Reading a nanobody interface on ribonucleoside-diphosphate reductase

The surface this nanobody covers on ribonucleoside-diphosphate reductase from Alphaproteobacteria includes an exposed strand, the turn after it, and a neighboring loop and helix. All structures and effects described here come from a computational model and remain unverified by experiment.

Target sequence: MPNRRASETFDLEVAGLTYTATISRFDDGRPGEVFITSNKTGSAADTAARDAAIVASIAMQYGAPVDVIRRALCRDSSGRANGPLGVVLDLVAEGGAS

Starting nanobody: QVQLQESGGGTVQPGGSLKLSCSAAPEIASDLSLMGWFRQAPGQEREFVAGISLVGGTTYYADSVKGRFTISRDNAMNAVYLQMNSVKAEDTAVYYCAASRITVKGRPGEFIDYWGQGTQVTVSS

In silico complex, binder last:
């Protein structure tokens, strides 16, 4: 197992707003941290995204599976992730299904 | 309840030009991140043609149309346009306006939430 954490960065637009998200993985490939910021620094959307990412990171570090977290997040009427955290977690589950 | 309204389809000679338009209903416009166009020829799967980010203005094109088609937007009208130049027989298809709430940079067309009714483009002599 590699000793270094792998990370990925995503540039997202969700509901007309721009976000940058970075996800980091444990040595076994499981997601362990997520960071999200909006380009509108200090806005309500930025604060909400940062706080959601912090809580999700703590949950993953305490052992919550990413699939459990992402399924609990808000979805729009078509079943897609409603916010940037859900988008990021869906992307990493799609690309790195564990 | 039409959420995307297309116009501009028709018959055009090879080498000619045609401009397609699509407007988003006010009810969905504020939540959109991308608008664009797909097309479907008989017996084929629907394929991505062009898209434009409504936030940053980034444009995306399928390889088959690069250099011939141009996508543009009108922010005030919640509309996008597809200028089709140097058209070929292979461009004959139903063209669908498409829009999404979500865009991931470099992955256009993966998150389509709304589809138009489609407008026929026929390239024939």
């Amino acid at each position: 197992m590699p000793n270094r954490r792998a990370s990925e960065t995503f540039d997202l637009e969700v509901a007309g707003l721009t976000y940058t998200a970075t996800i980091s993985r444990f040595d076994d490939g499981r997601p362990g941290e997520v960071f999200i910021t909006s380009n509108k620094t200090g806005s309500a959307a930025d604060t909400a995204a940062r706080d959601a990412a912090i809580v999700a990171s703590i949950a993953m570090q305490y052992g919550a599976p990413v699939d459990v977290i992402r399924r609990a997040l808000c979805r729009d009427s078509s079943g897609r992730a409603n916010g940037p955290l859900g988008v990021v977690l869906d992307l990493v589950a799609e690309g790195g299904a564990s | 309840q039409v959420q995307l309204q297309e116009s501009g389809g028709g018959t055009v000679q090879p080498g000619g030009s045609l401009k397609l338009s699509c407007s988003a209903a006010p009810e969905i416009a504020s939540d959109l991140s991308l608008m664009g166009w797909f097309r479907q020829a008989p017996g084929q799967e629907r394929e991505f043609v062009a898209g434009i980010s409504l936030v940053g203005g980034t444009t995306y094109y399928a390889d088959s149309v690069k250099g011939r088609f141009t996508i543009s937007r009108d922010n005030a009208m919640n509309a996008v346009y597809l200028q089709m130049n140097s058209v070929k027989a292979e461009d004959t298809a139903v063209y669908y306006c498409a829009a999404s709430r979500i865009t991931v940079k470099g992955r256009p067309g993966e998150f389509i939430d709304y589809w138009g009714q489609g407008t026929q483009v026929t390239v024939s002599s």

Numbering is sequential along each chain, without an antibody scheme. Every change is in the binder, and each mutant is built on and compared with the reference, the best design so far.

Q: Binder Leu32 in CDR1 grazes target Gly16, while Ile102 in CDR3 rests against target Val14, Arg80 and Val87. What is the predicted net effect of L32I+I102V on binding?

A: A predicted loss. Ile32 has no lasting contact, and Val102 keeps both valines but loses Arg80. The shorter side chain may fill its site less well, though either change could be responsible.

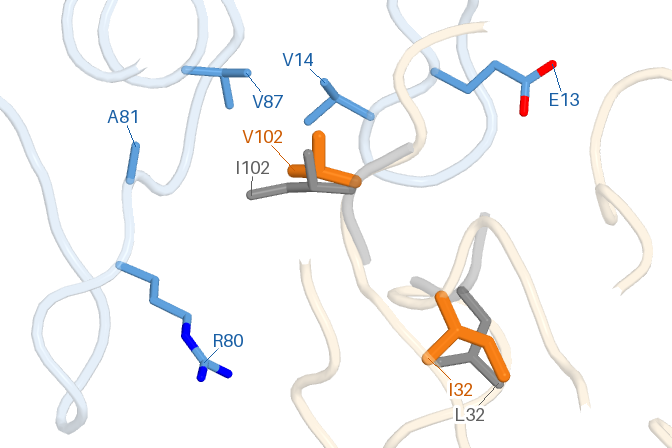
L32I+I102V near target Val14, Arg80 and Val87, with old side chains gray, new ones orange and target residues blue. The close-ups each come from a single predicted structure, whose polar contacts are dashed; the discussion ignores those that don't recur across predictions.

Q: Binder Gly56 in CDR2 only brushes target Glu13. Suppose G56R were present: would the model expect a poorer binder?

A: No, a better one. Arg56 lies against target Glu13 and Thr18 and forms a salt bridge with Glu13, so a long, positive side chain seems to suit this acidic strand. This mutant becomes the reference.

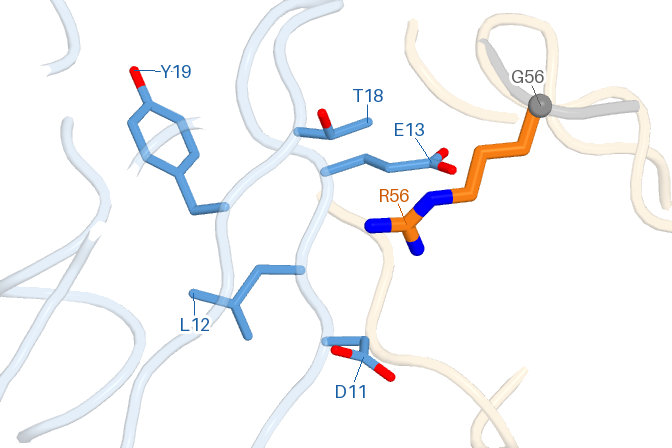
G56R with target Asp11, Glu13 and Thr18.

Q: Binder Ser33 in CDR1 touches target Glu13 and hydrogen-bonds to the backbone of Ala15 and Gly16. Binder Ser53 in CDR2 hydrogen-bonds to Glu13. Does S33R+S53T weaken predicted binding?

A: Yes, greatly, and the model cannot place the binder reliably. Arginine may be too large to sit against the target's turn, but the two changes cannot be separated here.

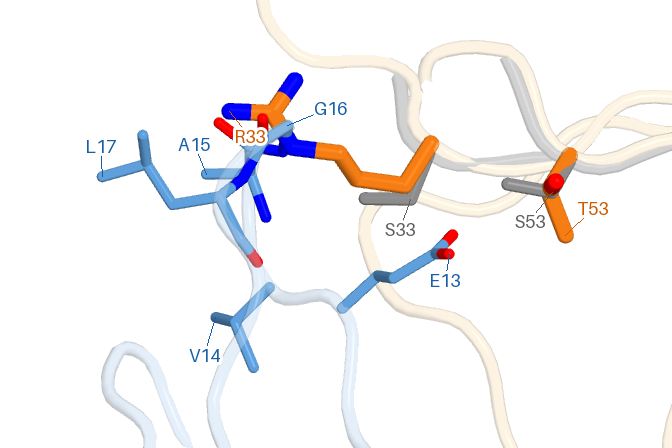
S33R+S53T laid onto the earlier pose, with target Glu13, Ala15 and Gly16.

Q: Binder Leu32 makes only glancing contact with target Gly16. Estimate whether L32Y improves, impairs or maintains binding.

A: It likely impairs binding. Tyr32 touches Gly16 just as lightly, so the contacts do not explain the result.

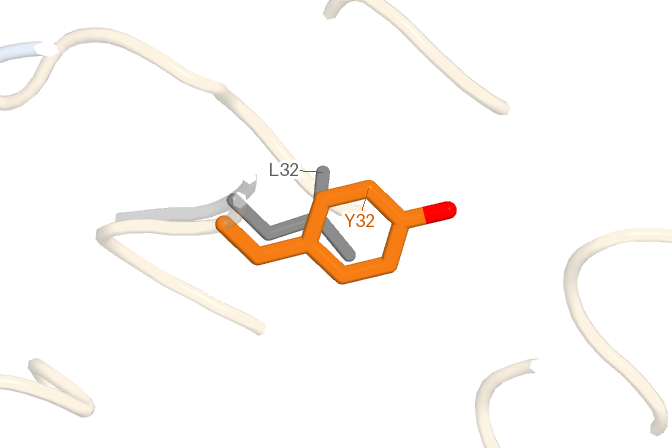
L32Y, with no target residue close enough to draw.

Q: Binder Ser53 hydrogen-bonds to target Glu13, and Phe111 in CDR3 leans on target Arg80. What net effect on binding is expected from S53R+F111Y?

A: An expected gain. Arg53 forms salt bridges with target Asp11 and Glu13, and Tyr111 stays against Arg80. Binder Val55 loses its packing against Glu13, as does Arg56 against Glu13 and Thr18. The new charge pairs plausibly outweigh this, though neither change is isolated. Both enter the reference.

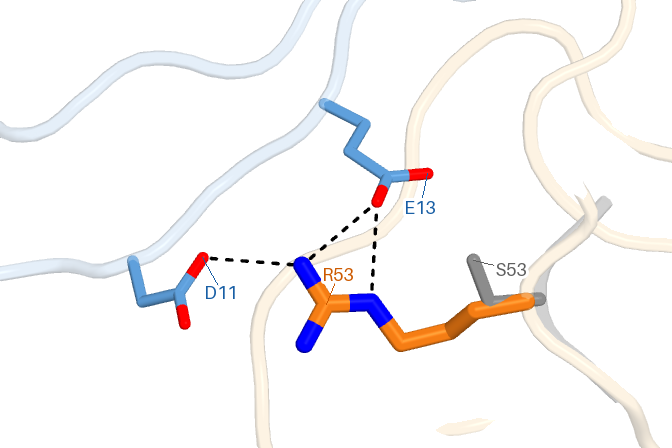
S53R with target Asp11 and Glu13.

Q: Binder Val55 in CDR2 sits against target Gly16. Suppose V55H were present: would this be a poorer binder in the model?

A: Yes, a much poorer one. His55 touches target Glu13 and Gly16, and binder Ser33 now hydrogen-bonds to Glu13 instead of the Ala15 and Gly16 backbone. Binder Arg101 loses its bond to the backbone of target Asn82, while Val104 gains contact with target Leu12. The ring probably shifts the binder enough to break useful hydrogen bonds.

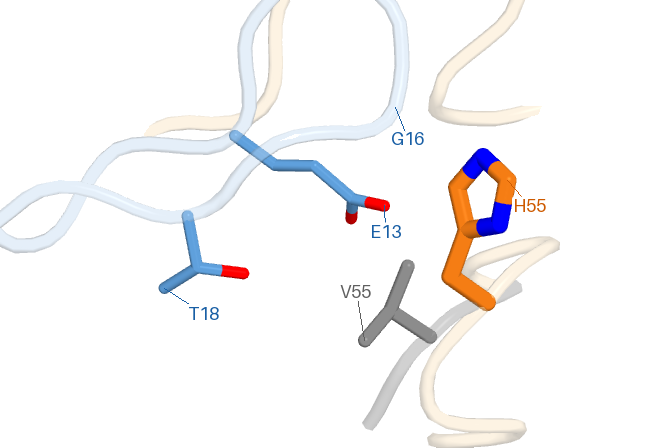
V55H with target Glu13, Gly16 and Thr18.

Q: Binder Asp113 in CDR3 forms a salt bridge with target Arg80 but lies near the like-charged target Asp76. Is D113Y predicted to make a weaker binder?

A: Yes, far weaker, with no trustworthy placement on the target. Losing the salt bridge and adding a bulky ring probably cost more than relieving the repulsion gains.

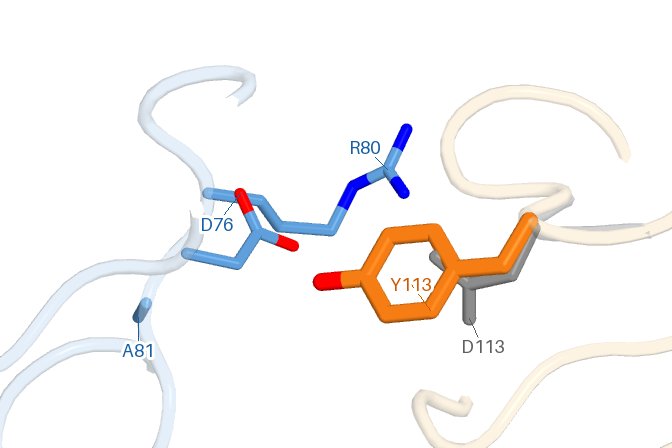
D113Y laid onto the earlier pose, with target Asp76 and Arg80.

Q: Binder Ser33 touches target Glu13 and bonds to the Ala15 and Gly16 backbone. Estimate whether S33Y improves, impairs or maintains binding.

A: It likely impairs binding severely, and the model finds no convincing complex. Tyrosine also has a hydroxyl, but presumably holds it too far out on too large a side chain.

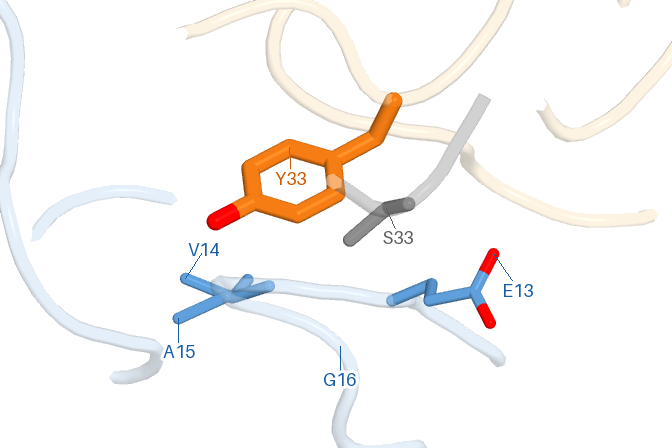
S33Y with target Glu13, Ala15 and Gly16.

Q: Binder Arg107 in CDR3 forms a salt bridge with Glu94 on the target's helix. What is the modelled net effect of R107K on binding?

A: A modelled loss. Lys107 settles against target Leu91 without the salt bridge. The charge is unchanged, so arginine's reach and broad guanidinium group probably matter.

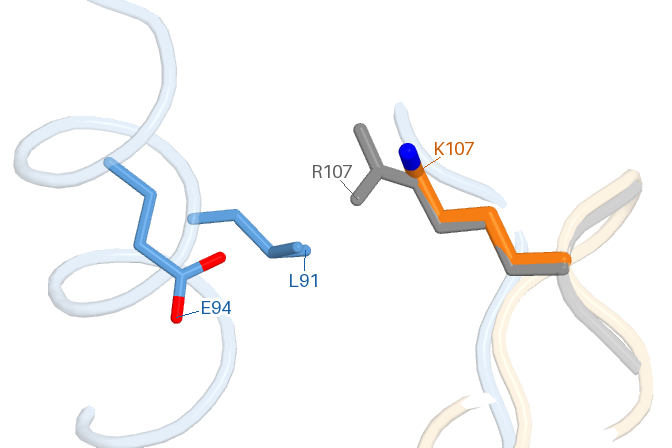
R107K with target Leu91 and Glu94.

Q: Binder Arg56 now lightly contacts target Asp11, Glu13 and Thr18, and Val104 in CDR3 rests on target Leu91. Suppose R56H+V104Q were present: would a poorer binder be expected?

A: Yes, a far poorer one, whose position is uncertain. The mutant largely gives up a positive charge near acidic residues and puts a polar amide against a hydrophobic one. Either could be the cause.

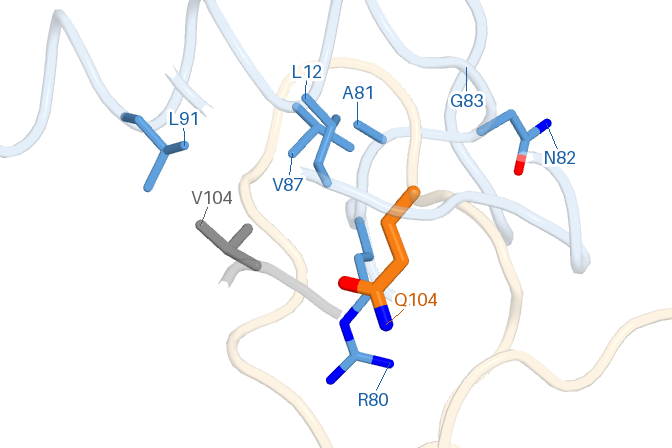
V104Q laid onto the earlier pose, with target Leu12, Val87 and Leu91.

Q: Binder Arg53 pairs with target Asp11 and Glu13. Does R53G weaken binding in the model?

A: Yes, by a large margin. Gly53 hardly reaches Glu13, and both salt bridges vanish. Smaller contacts shift, with binder Val55 meeting Glu13 and Thr103 losing its packing there. The charge pairs appear important, although glycine may also loosen CDR2.

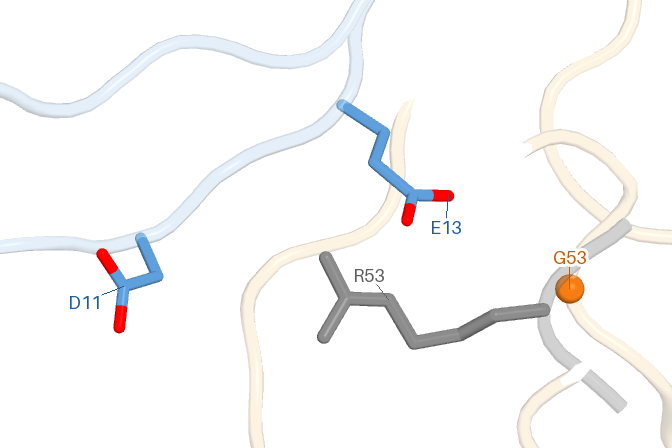
R53G with target Asp11 and Glu13.

Q: Binder Asp31 in CDR1 skims target Ala15 and Gly16. Estimate whether D31S improves, impairs or maintains binding.

A: It likely maintains binding. Ser31 skims the same residues, suggesting that this side chain contributes little. The reference keeps Asp31.

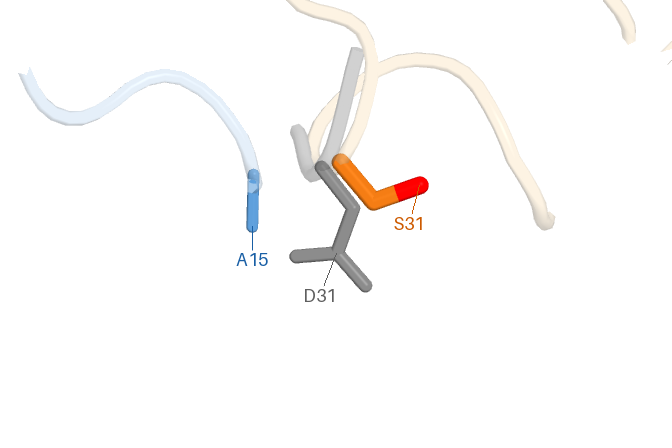
D31S with target Ala15.

Q: Binder Ile102 nestles among target Val14, Arg80 and Val87. What net effect on binding is predicted for I102L?

A: A large predicted loss, with no dependable binding arrangement. Leucine matches isoleucine in size but branches farther from the backbone, so this site probably selects for shape as well as hydrophobicity.

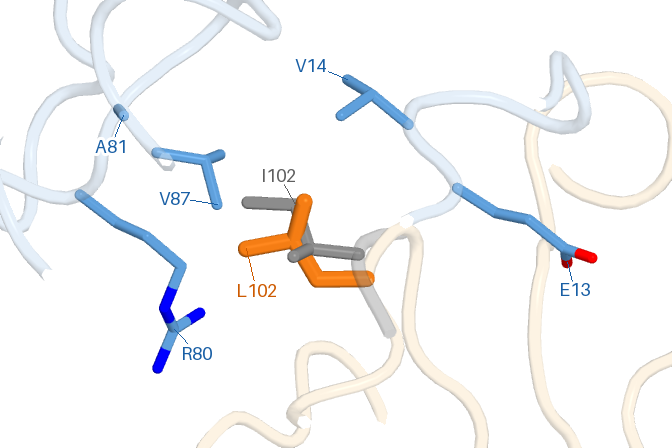
I102L laid onto the earlier pose, with target Val14, Arg80 and Val87.

Q: Binder Arg107 pairs with target Glu94. Suppose R107D were present: would the predicted binding be poorer?

A: Yes, much poorer, and the model no longer settles on a complex. Aspartate cannot keep the salt bridge and probably repels Glu94, which would explain why it fares worse than lysine.

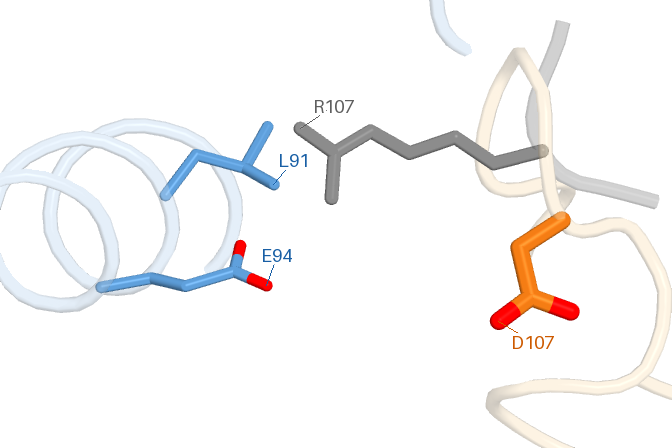
R107D laid onto the earlier pose, with target Leu91 and Glu94.

Q: Binder Thr103 in CDR3 lies against target Glu13, and their backbones share a hydrogen bond. Is T103H expected to make a weaker binder?

A: No, a stronger one. His103 keeps the backbone bond but not the packing, and binder Glu110 is no longer close to target Glu94. Reduced repulsion may help, though the contacts offer no clear explanation. This mutant becomes the reference.

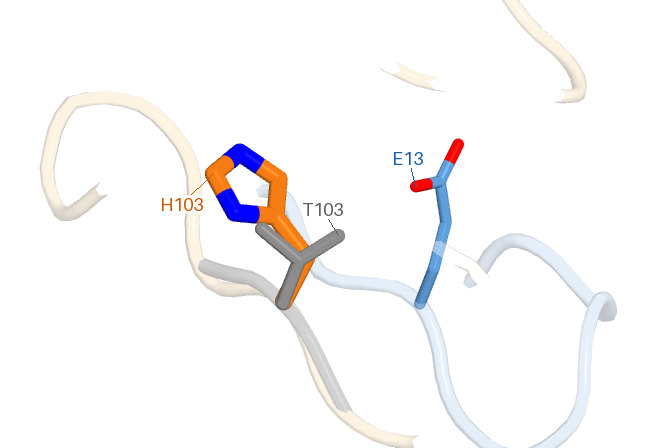
T103H with target Glu13.

Q: The backbone of binder Ile112 in CDR3 hydrogen-bonds to target Arg80. Estimate whether I112L improves, impairs or maintains binding.

A: It likely impairs binding. Leu112 holds no steady contact, and binder Arg53 and Arg56 lose salt bridges to target Asp11. New packing appears against target Ala15, Asn82 and Leu91, but apparently does not compensate. Isoleucine may help set the shape of CDR3.

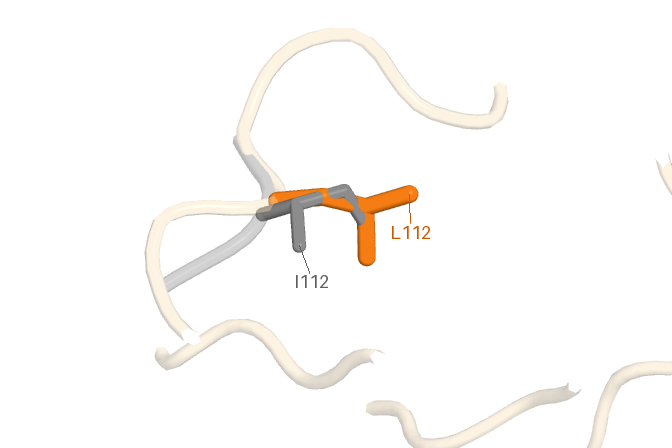
I112L, with no target residue close enough to draw.

Q: Binder Ser33 touches target Glu13 and, in this reference, hydrogen-bonds to the Gly16 backbone. What is the computed net effect of S33A on binding?

A: A large computed loss. Ala33 still touches Glu13 but cannot make the hydrogen bond. Binder Arg101 loses its packing against target Ala15 and its bond to the Asn82 backbone, and binder Glu110 again nears target Glu94. Small size is apparently not enough without the hydroxyl.

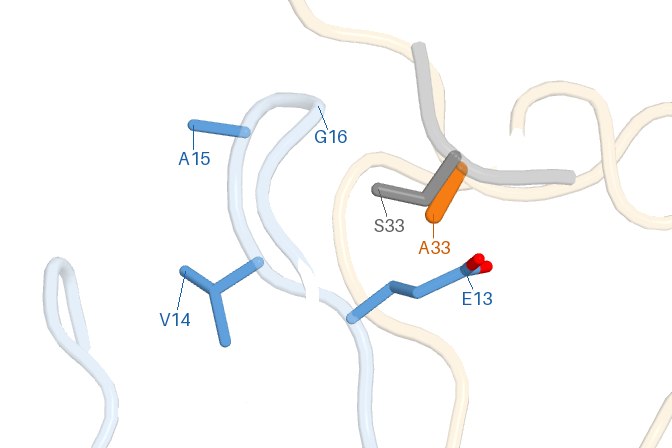
S33A with target Glu13, Ala15 and Gly16.

Q: Binder Leu34 in CDR1 has no persistent contact with the target. Suppose L34F were present: would the model expect a poorer binder?

A: No, a better one. Phe34 also stays clear of the target, but binder Arg56 gains a salt bridge with target Glu13 and Arg101 packs against target Asn82. The ring may act indirectly by supporting the loops. This mutant becomes the reference.

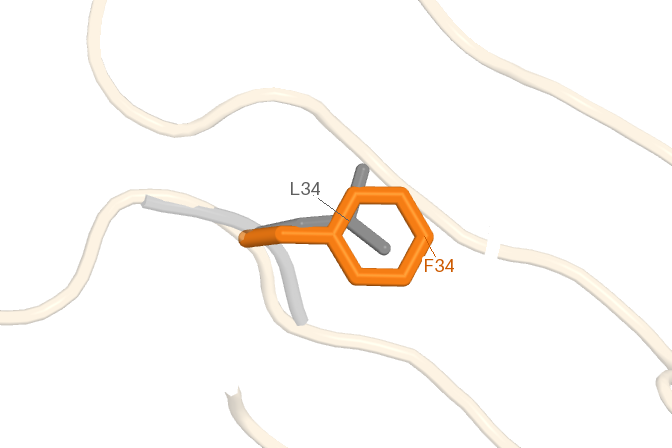
L34F, with no target residue close enough to draw.

The best design overall carries L34F+S53R+G56R+T103H+F111Y. It is predicted to bind far better than the starting nanobody, and its interface is modelled with confidence.

Final nanobody: QVQLQESGGGTVQPGGSLKLSCSAAPEIASDLSFMGWFRQAPGQEREFVAGIRLVRGTTYYADSVKGRFTISRDNAMNAVYLQMNSVKAEDTAVYYCAASRIHVKGRPGEYIDYWGQGTQVTVSS

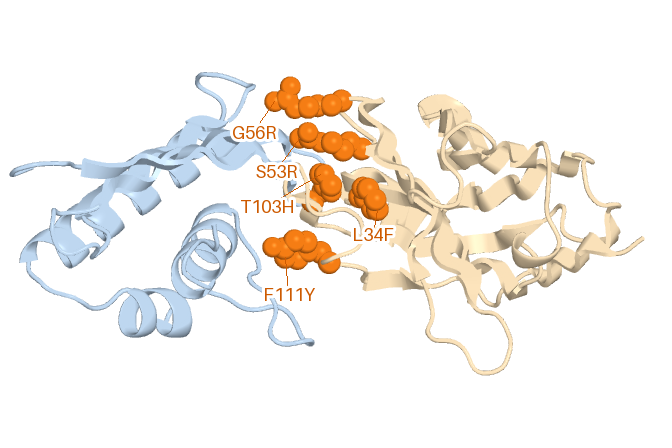
The whole final complex, with the target pale blue, the binder pale orange and side chains that differ from the start as orange spheres.

The predictions favor a binder that pairs with the target's exposed strand and turn, with the backbones of binder residues 101, 103 and 105 bonding to target Ala15, Glu13 and Asp11. They also favor complementary charges: binder Arg53 and Arg56 for target Asp11 and Glu13, Arg101 for target Asp76, Arg107 for target Glu94, and Asp113 for target Arg80.

Between these pairs, close fit appears to matter. The model prefers a small hydroxyl side chain at binder position 33, valine at 55 against target Gly16, and isoleucine at 102 against target Val14 and Val87. Binder Val104 supplies a hydrophobic partner for target Leu91, while His103 and Phe34 help for less clear reasons.

The predictions argue against bulk at binder positions 32, 33 and 55, against losing the hydroxyl at 33, and against removing or reversing paired charges. Even conservative swaps, such as leucine at 102 or 112 and lysine at 107, are expected to weaken binding.